# Minibinder variants against ribonuclease H

The starting design was a 63-residue minibinder that laid two helices against ribonuclease H, across a largely helical surface bordered by a strand.

Target sequence: MSALVAYVDGGSHGNPGPSGIGVVLEDSSGGKTRIARWIGYQDNNVAEYVALMVALQYALQSNAKSLRVFSDSLVVVRQMGGDYACRSARLYSLHWTCRKLARGLDFSITHVPRSQNREANRLANRAARNRQPGNAPEPSLT

Starting binder sequence: MSRRFRTLTIIIDTLIKLSNGTSLPPELNAEAARRVKRAAEDFPSGTVDDDDLEFLADFLRRR

Folding the sequences together gives this model.
């Protein structure tokens, strides 16, 4: 409950196109939560930021002390780390919100290769294909 | 459920709606953008303005 690890992925089938997000969270007791959510017609970077924002939402709602995020998006990782400027007006609001929410946690974000993010990717792609509107996160597919 | 959970859901859903694009009047979208930015800034300290939340909840209900 105090510490969470999250793998996040956003995917779109087109740019813009049908989009979904996948989030896999693991708590310190080994419990896992899986979130898959349809997010409308978005570009890929928007979907990646929404996935991060949903992980932050879960951590804050769970009263976690810390959240470590793994993402295969170099854009999101480097913008959240301060290495890249976020110049897109649409992306900026998502970026800014993620930064503000992260202040409520002991937060880190690290890049991982896509081959190490397969479950989050599968959840995101399934949500994009199924076009099912997301509700608040719930216990996941296991 | 809790006011804090509902507030965060409103913030996130507003951002998703704005990023999708809307057919709503541009001034309404601009006002929602201003209010959601303020709500996100105030959320960690628990000081989100109820008028902002009411506006954003109504914005989410619009087509």
């Amino acid at each position: 409950m105090s510490a969470l690890v999250a793998y996040v992925d956003g995917g779109s089938h087109g740019n813009p196109g049908p989009s979904g997000i996948g989030v896999v969270l693991e708590d310190s007791s080994g419990g896992k939560t899986r979130i898959a959510r349809w997010i409308g017609y978005q570009d890929n970077n928007v979907a990646e930021y929404v996935a991060l924002m949903v992980a932050l939402q879960y951590a804050l709602q769970s009263n976690a002390k810390s959240l470590r995020v793994f993402s295969d998006s170099l854009v999101v990782v480097r913008q959240m780390g301060g290495d890249y400027a976020c110049r897109s007006a649409r992306l900026y609001s998502l970026h800014w919100t993620c930064r503000k929410l992260a202040r409520g946690l002991d937060f880190s974000i690290t890049h991982v290769p896509r081959s190490q993010n397969r479950e989050a990717n599968r959840l995101a792609n399934r949500a994009a294909r199924n076009r099912q509107p997301g509700n608040a996160p719930e216990p996941s597919l296991t | 459920m809790s006011r804090r959970f509902r507030t965060l859901t409103i913030i996130i859903d507003t951002l998703i709606k704005l990023s999708n694009g809307t057919s709503l009047p541009p001034e309404l979208n601009a006002e929602a953008a201003r209010r959601v930015k303020r709500a996100a800034e105030d959320f960690p300290s628990g000081t989100v303005d109820d008028d902002d939340l009411e506006f954003l909840a109504d914005f989410l209900r619009r087509r």

All structures and outcomes here came from computation, and none from experiment.

Along binder helix 1, F5, L8, I12, L15 and I16 covered a stretch of the target running from Q61 and L60 past Q57 and M53 to V50 and I39. Binder D13 formed a salt bridge with target R37, while binder T9, S19 and N20 added hydrogen bonds. On helix 2, K37 and E41 flanked target W96, A40 rested on target T97, and F43 met target L60 and L101. Each variant was built on the working design, the best one up to that point.

## 1. L15->Q

Compared with the starting design, L15->Q was predicted to bind far more strongly. The helix 1 leucine had rested against target M53 and T97. Glutamine kept both contacts, reached target S93 and L94, and hydrogen-bonded to S93 and T97. Its amide probably suited the hydroxyl groups lining this partly polar site, although contacts elsewhere also shifted. This variant became the working design.

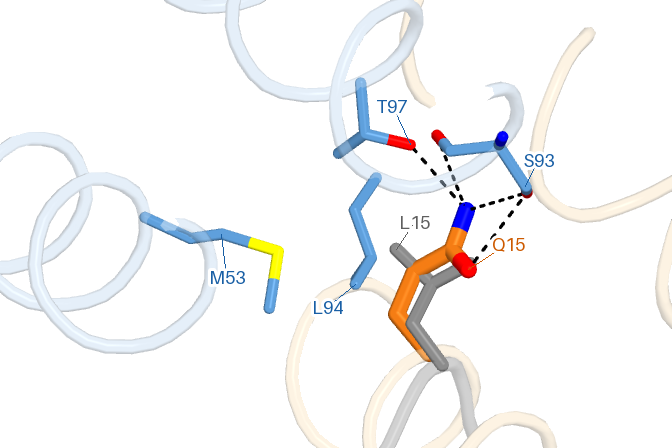
L15->Q, with the old side chain in gray, the new one in orange, and target M53, S93, L94 and T97 in blue. In every panel, a dashed line is a polar contact in that particular model; the discussion ignores those that don't recur across predictions.

## 2. F5->L/K37->L/F43->L

With F5->L/K37->L/F43->L in the binder, predicted binding worsened sharply. Binder F5 had touched target Q61, K37 target W96, and F43 target L60 and L101. The variant could not be placed reliably on the target, and no single mutation could be blamed.

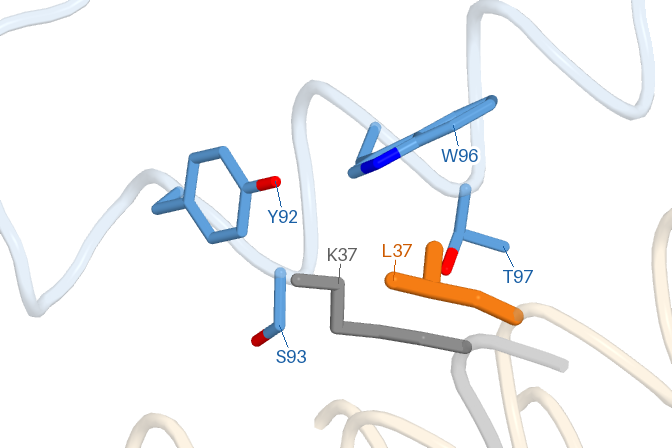
K37->L near target Y92, S93, W96 and T97.

## 3. N20->G

N20->G left modelled binding steady against the working design. In helix 1, asparagine had hydrogen-bonded to target Q42 and the backbone of target I39 and Y41. Glycine bonded only to Q42, through its own backbone, suggesting that the amide was dispensable. The mutation was not kept.

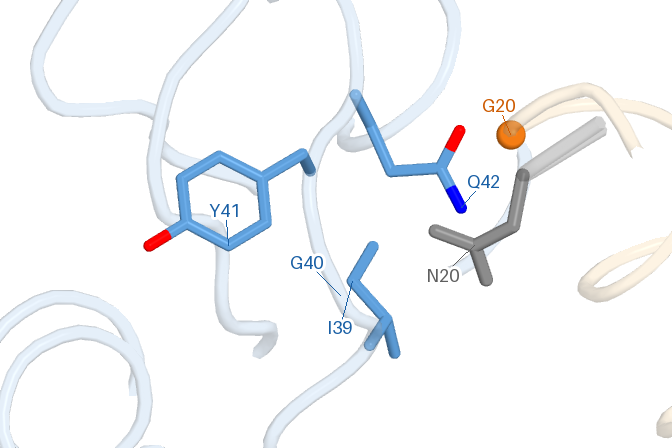
N20->G beside target I39, G40, Y41 and Q42.

## 4. S23->H

S23->H was equivalent to the working design in predicted binding. Neither residue made a lasting target contact from this loop position, which probably explained the indifference. Serine stayed.

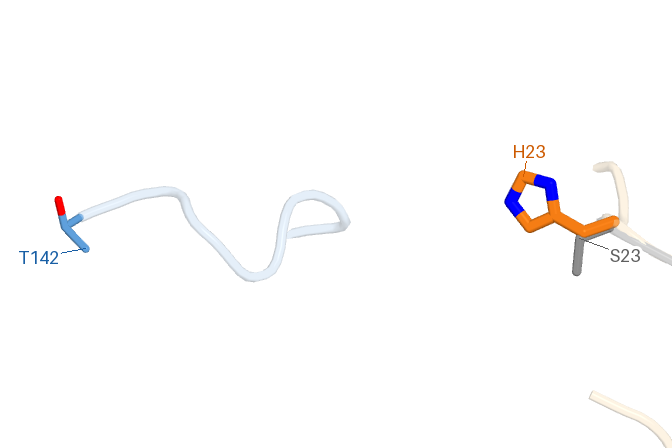
S23->H with target T142.

## 5. A40->K

With A40->K, computed binding became much worse. The small helix 2 alanine had sat against target T97, and with lysine no dependable binding arrangement emerged. A long, positive side chain may have been hard to fit there, especially near target K100.

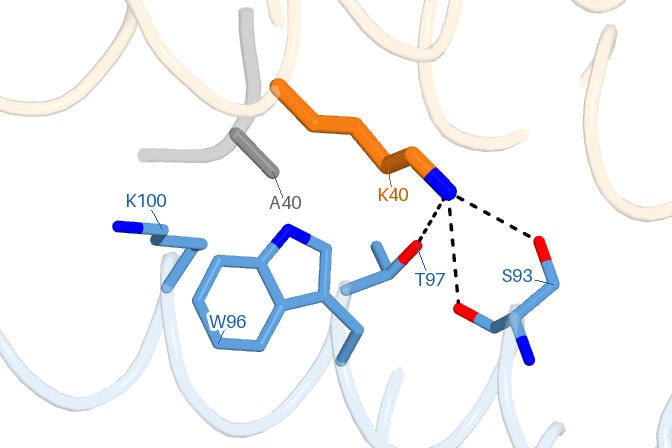
A40->K among target S93, W96, T97 and K100.

## 6. K37->Y/A40->V/E41->D

After K37->Y/A40->V/E41->D, predicted binding held level. On helix 2, tyrosine stayed on target W96, valine extended from target T97 to W96 and K100, and aspartate formed a salt bridge with K100. Binder Q15, however, no longer nestled against target S93 and L94, so gains and losses may have cancelled. The working design was unchanged.

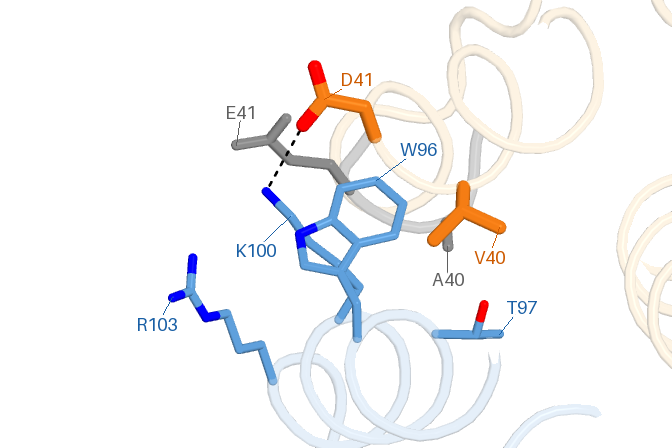
A40->V/E41->D with target W96, T97, K100 and R103.

## 7. I12->V

Against the working design, I12->V gave stronger predicted binding. Both residues lay against target M53 and Q57 from the middle of helix 1, so those contacts did not explain the gain. Removing one carbon may have let the helix settle more comfortably, and binder T9 gained a hydrogen bond to target Q61. The mutation was carried forward alongside Q15.

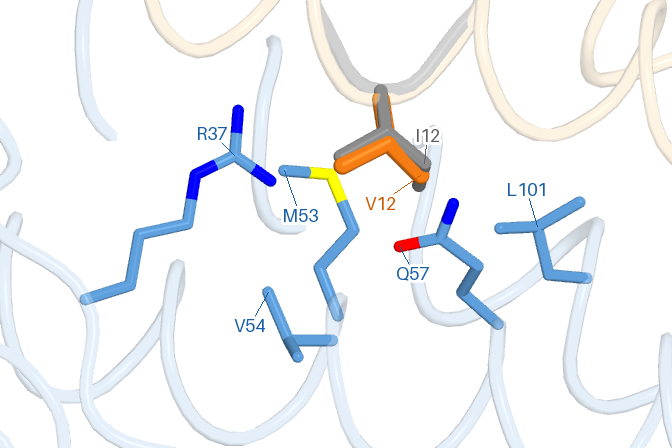
I12->V with target R37, M53, V54, Q57 and L101.

## 8. L8->N

With L8->N in the binder, expected binding worsened greatly. From helix 1, leucine had fitted among target Q57, L60, Q61 and L101, whereas the variant had no trustworthy placement. A shorter, polar side chain was probably a poor partner for the two target leucines.

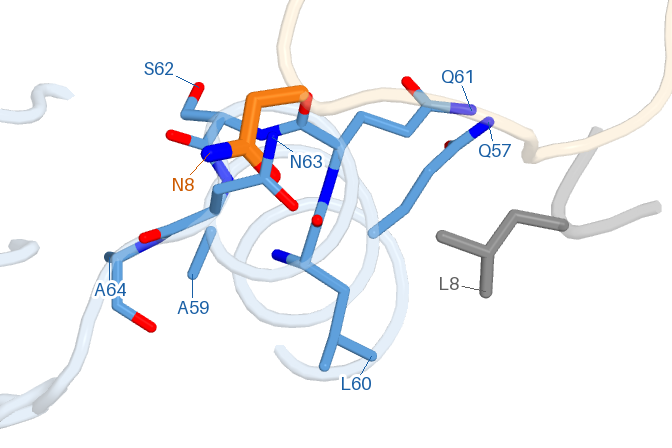
L8->N overlaid on the earlier design's pose, near target Q57, L60 and Q61.

## 9. E41->D

E41->D kept computed binding about where it was. The shorter acid preserved the helix 2 contacts with target W96 and K100 and added a salt bridge to K100. Surface charge pairs often yield little because water competes for both partners, which may have applied here. Glutamate was retained.

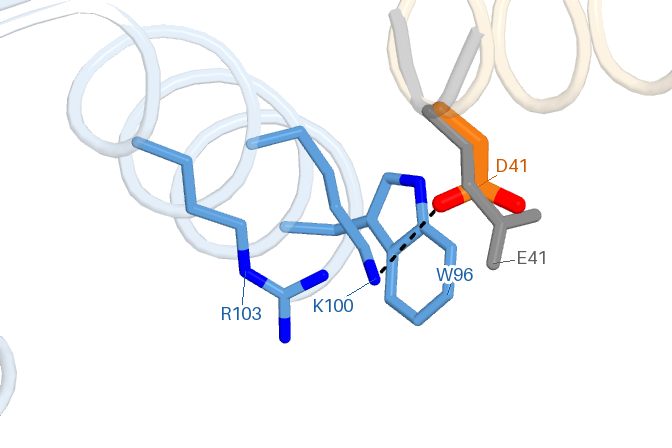
E41->D beside target W96, K100 and R103.

## 10. D13->N

D13->N roughly matched the working design in predicted affinity. The salt bridge from helix 1 to target R37 became a hydrogen bond, suggesting that a neutral polar partner served the arginine about as well as a charged one. Aspartate stayed.

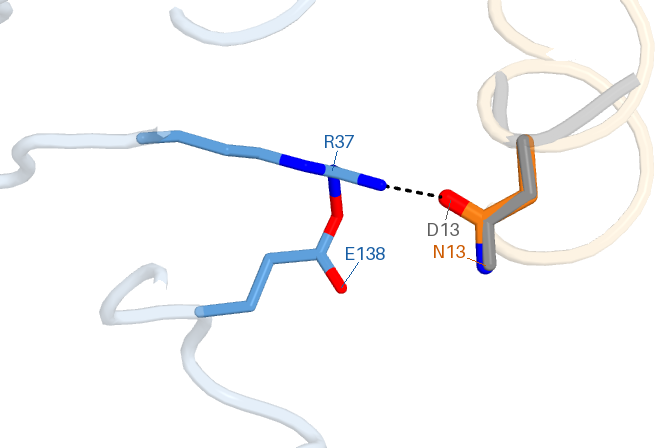
D13->N with target R37 and E138.

## 11. N20->S

With N20->S, modelled binding was steady. Serine only grazed target Y41 and Q42, giving up asparagine's hydrogen bonds to that strand. As with glycine, those bonds appeared to offer little net benefit. The variant was set aside.

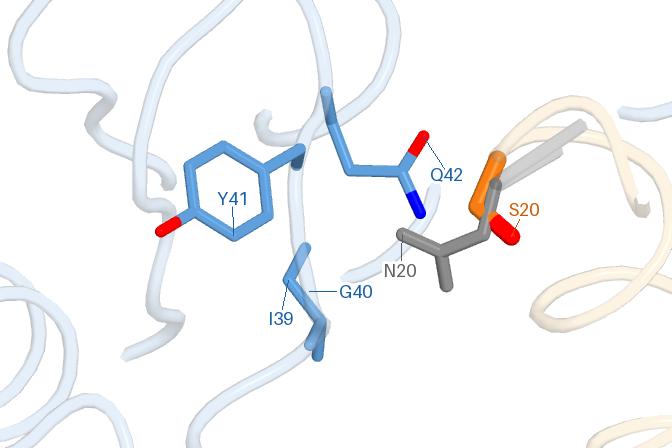
N20->S alongside target I39, G40, Y41 and Q42.

## 12. Q15->L/N20->A/A40->V

Q15->L/N20->A/A40->V improved predicted binding over the working design. Leucine kept contact with target M53 and T97 but lost glutamine's hydrogen bonds, and alanine merely brushed the target strand from I39 to Q42. Valine added target W96 and K100 to the existing T97 contact.

Glutamine's earlier advantage at position 15 may have depended on its neighbours, or the other mutations may have outweighed its loss. None was isolated here, and valine had also appeared in variant 6 without a net gain. All three entered the working design.

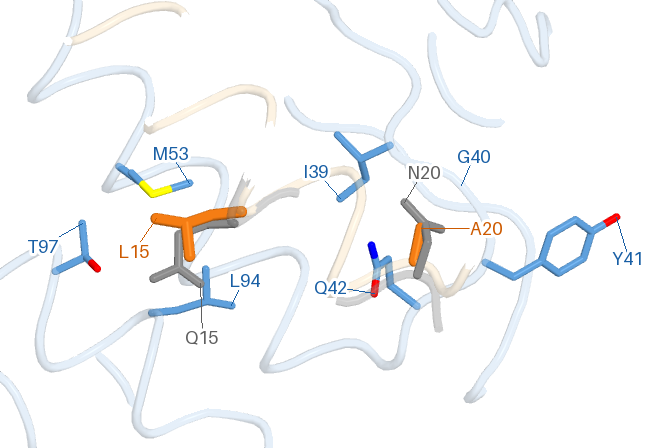
Q15->L/N20->A with target I39 to Q42, M53, L94 and T97.

## 13. M1->V

M1->V and the working design were equivalent in computed binding. The binder's first residue had no persistent hold on the target in either form, and methionine was kept.

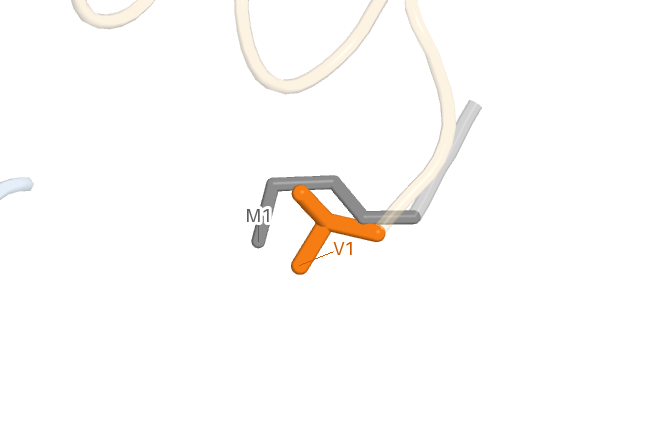
M1->V, with no target residue near enough to be drawn.

## 14. R6->W

With R6->W in the binder, predicted binding stayed about the same. Although it belonged to helix 1, this position made no stable target contact before or after, so the large aromatic ring apparently found nothing useful to cover. It was not adopted.

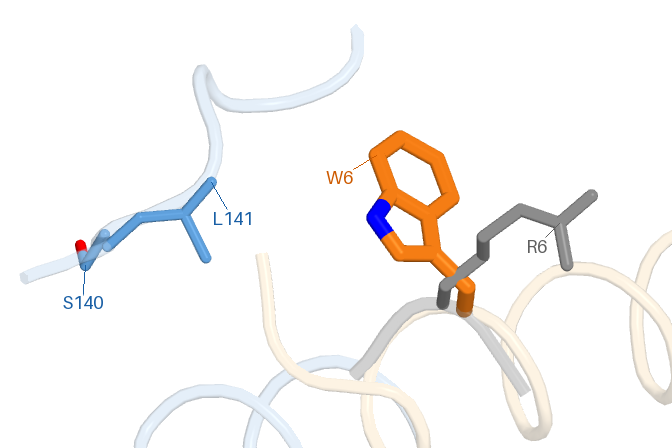
R6->W with target S140 and L141.

## 15. F5->N/L8->R/L15->T

After F5->N/L8->R/L15->T, modelled binding deteriorated severely. The original helix 1 residues had together covered target M53, Q57, L60, Q61, T97 and L101, and the variant yielded no reliable complex. Placing a charge against the target leucines was a plausible cause, but position 8 was not changed alone.

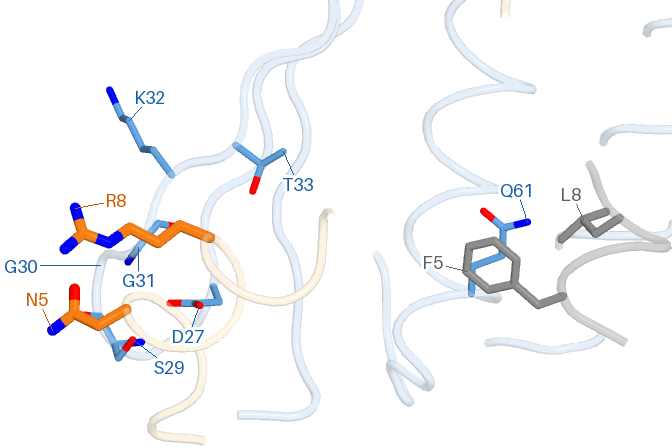
F5->N/L8->R superimposed on the earlier design's pose, with target residues including D27, K32, T33 and Q61.

## 16. S19->F/A20->N/V40->I

Relative to the working design, S19->F/A20->N/V40->I was predicted to bind more weakly. Phenylalanine exchanged serine's hydrogen bond to target Q42 for contact with target V46, R90 and L94. Asparagine bonded to Q42 instead, isoleucine kept valine's partners, and binder I16 lost touch with target I39. The added bulk may have disturbed the fit, though the mutations' effects could not be separated.

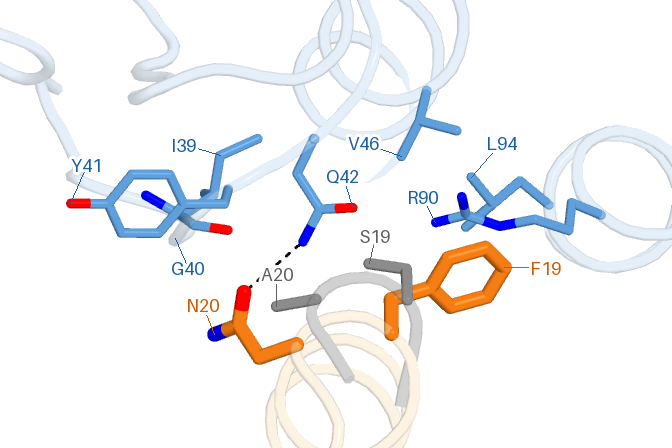
S19->F/A20->N with target I39 to Q42, V46, R90 and L94.

## 17. F5->N

F5->N left expected binding essentially unchanged and was not kept. Asparagine preserved both the packing against target Q61 and the backbone hydrogen bond to it, so the ring seemed unnecessary. This pointed to positions 8 and 15, or the combination, as the likelier trouble in variant 15.

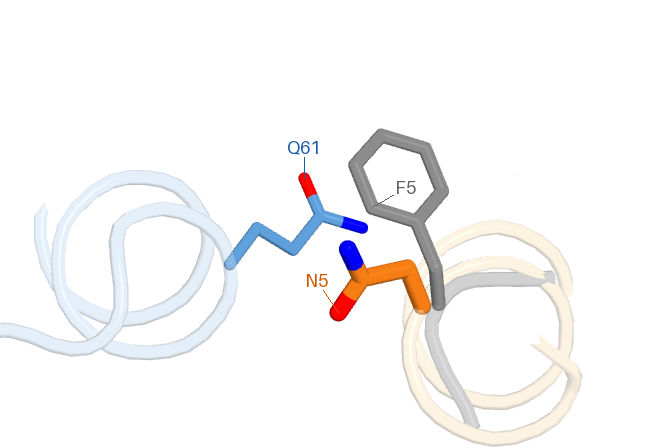
F5->N next to target Q61.

## 18. F5->L/L8->H/F43->M

F5->L/L8->H/F43->M was far weaker than the working design in predicted binding. The binder shifted, and histidine touched and hydrogen-bonded to target Q57 but lost target L60, Q61 and L101. Binder L5 made no lasting contact, while M43 still reached target L101. Hydrogen bonds from binder T9 and S19 also disappeared. Losing the hydrophobic anchor at position 8 was a likely contributor, in line with variant 8, but was not isolated here.

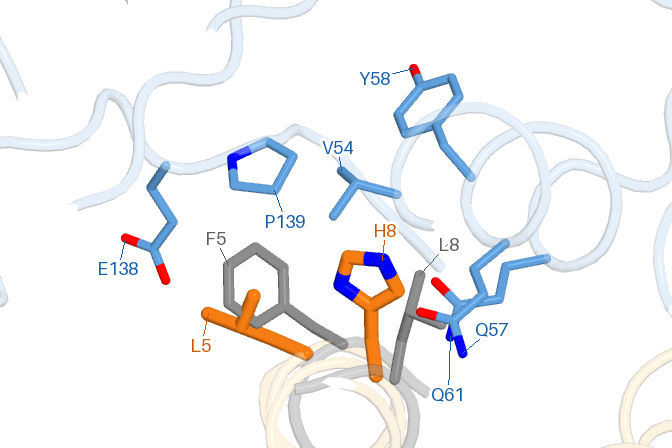
F5->L/L8->H with the old binder overlaid on the new pose, near target V54, Q57, Y58 and Q61.

## The best design and what the target favored

Variant 12 was the best overall, with far stronger predicted binding than the start and a confidently modelled interface. Its net mutations were I12->V/N20->A/A40->V, since position 15 had returned to leucine.

Final binder sequence: MSRRFRTLTIIVDTLIKLSAGTSLPPELNAEAARRVKRAVEDFPSGTVDDDDLEFLADFLRRR

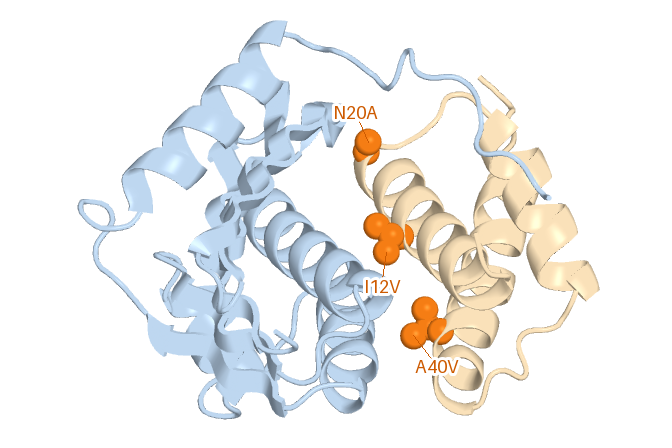
The whole final complex, with the target in pale blue, the binder in pale orange and side chains that differ from the start as orange spheres.

The predictions favored a mostly hydrophobic face on helix 1, with L8 against target L60 and L101, the compact V12 against target M53 and Q57, and I16, which was never varied, against target I39, V50 and M53. Binder position 15 accommodated either leucine or hydrogen-bonding glutamine, with glutamine far ahead in the only direct comparison. On helix 2, they favored alanine or valine at position 40, over target T97, while binder K37 and E41 lay on target W96 and binder F43 on target L101.

At the polar edge, aspartate or asparagine at binder position 13 suited target R37, and binder S19 supplied a hydrogen bond to target Q42. Binder positions 1, 5, 6, 20, 23 and 41 tolerated the single mutations tried. The predictions argued against polar or charged residues at position 8, lysine at position 40, and enlarging positions 19, 20 and 40 together.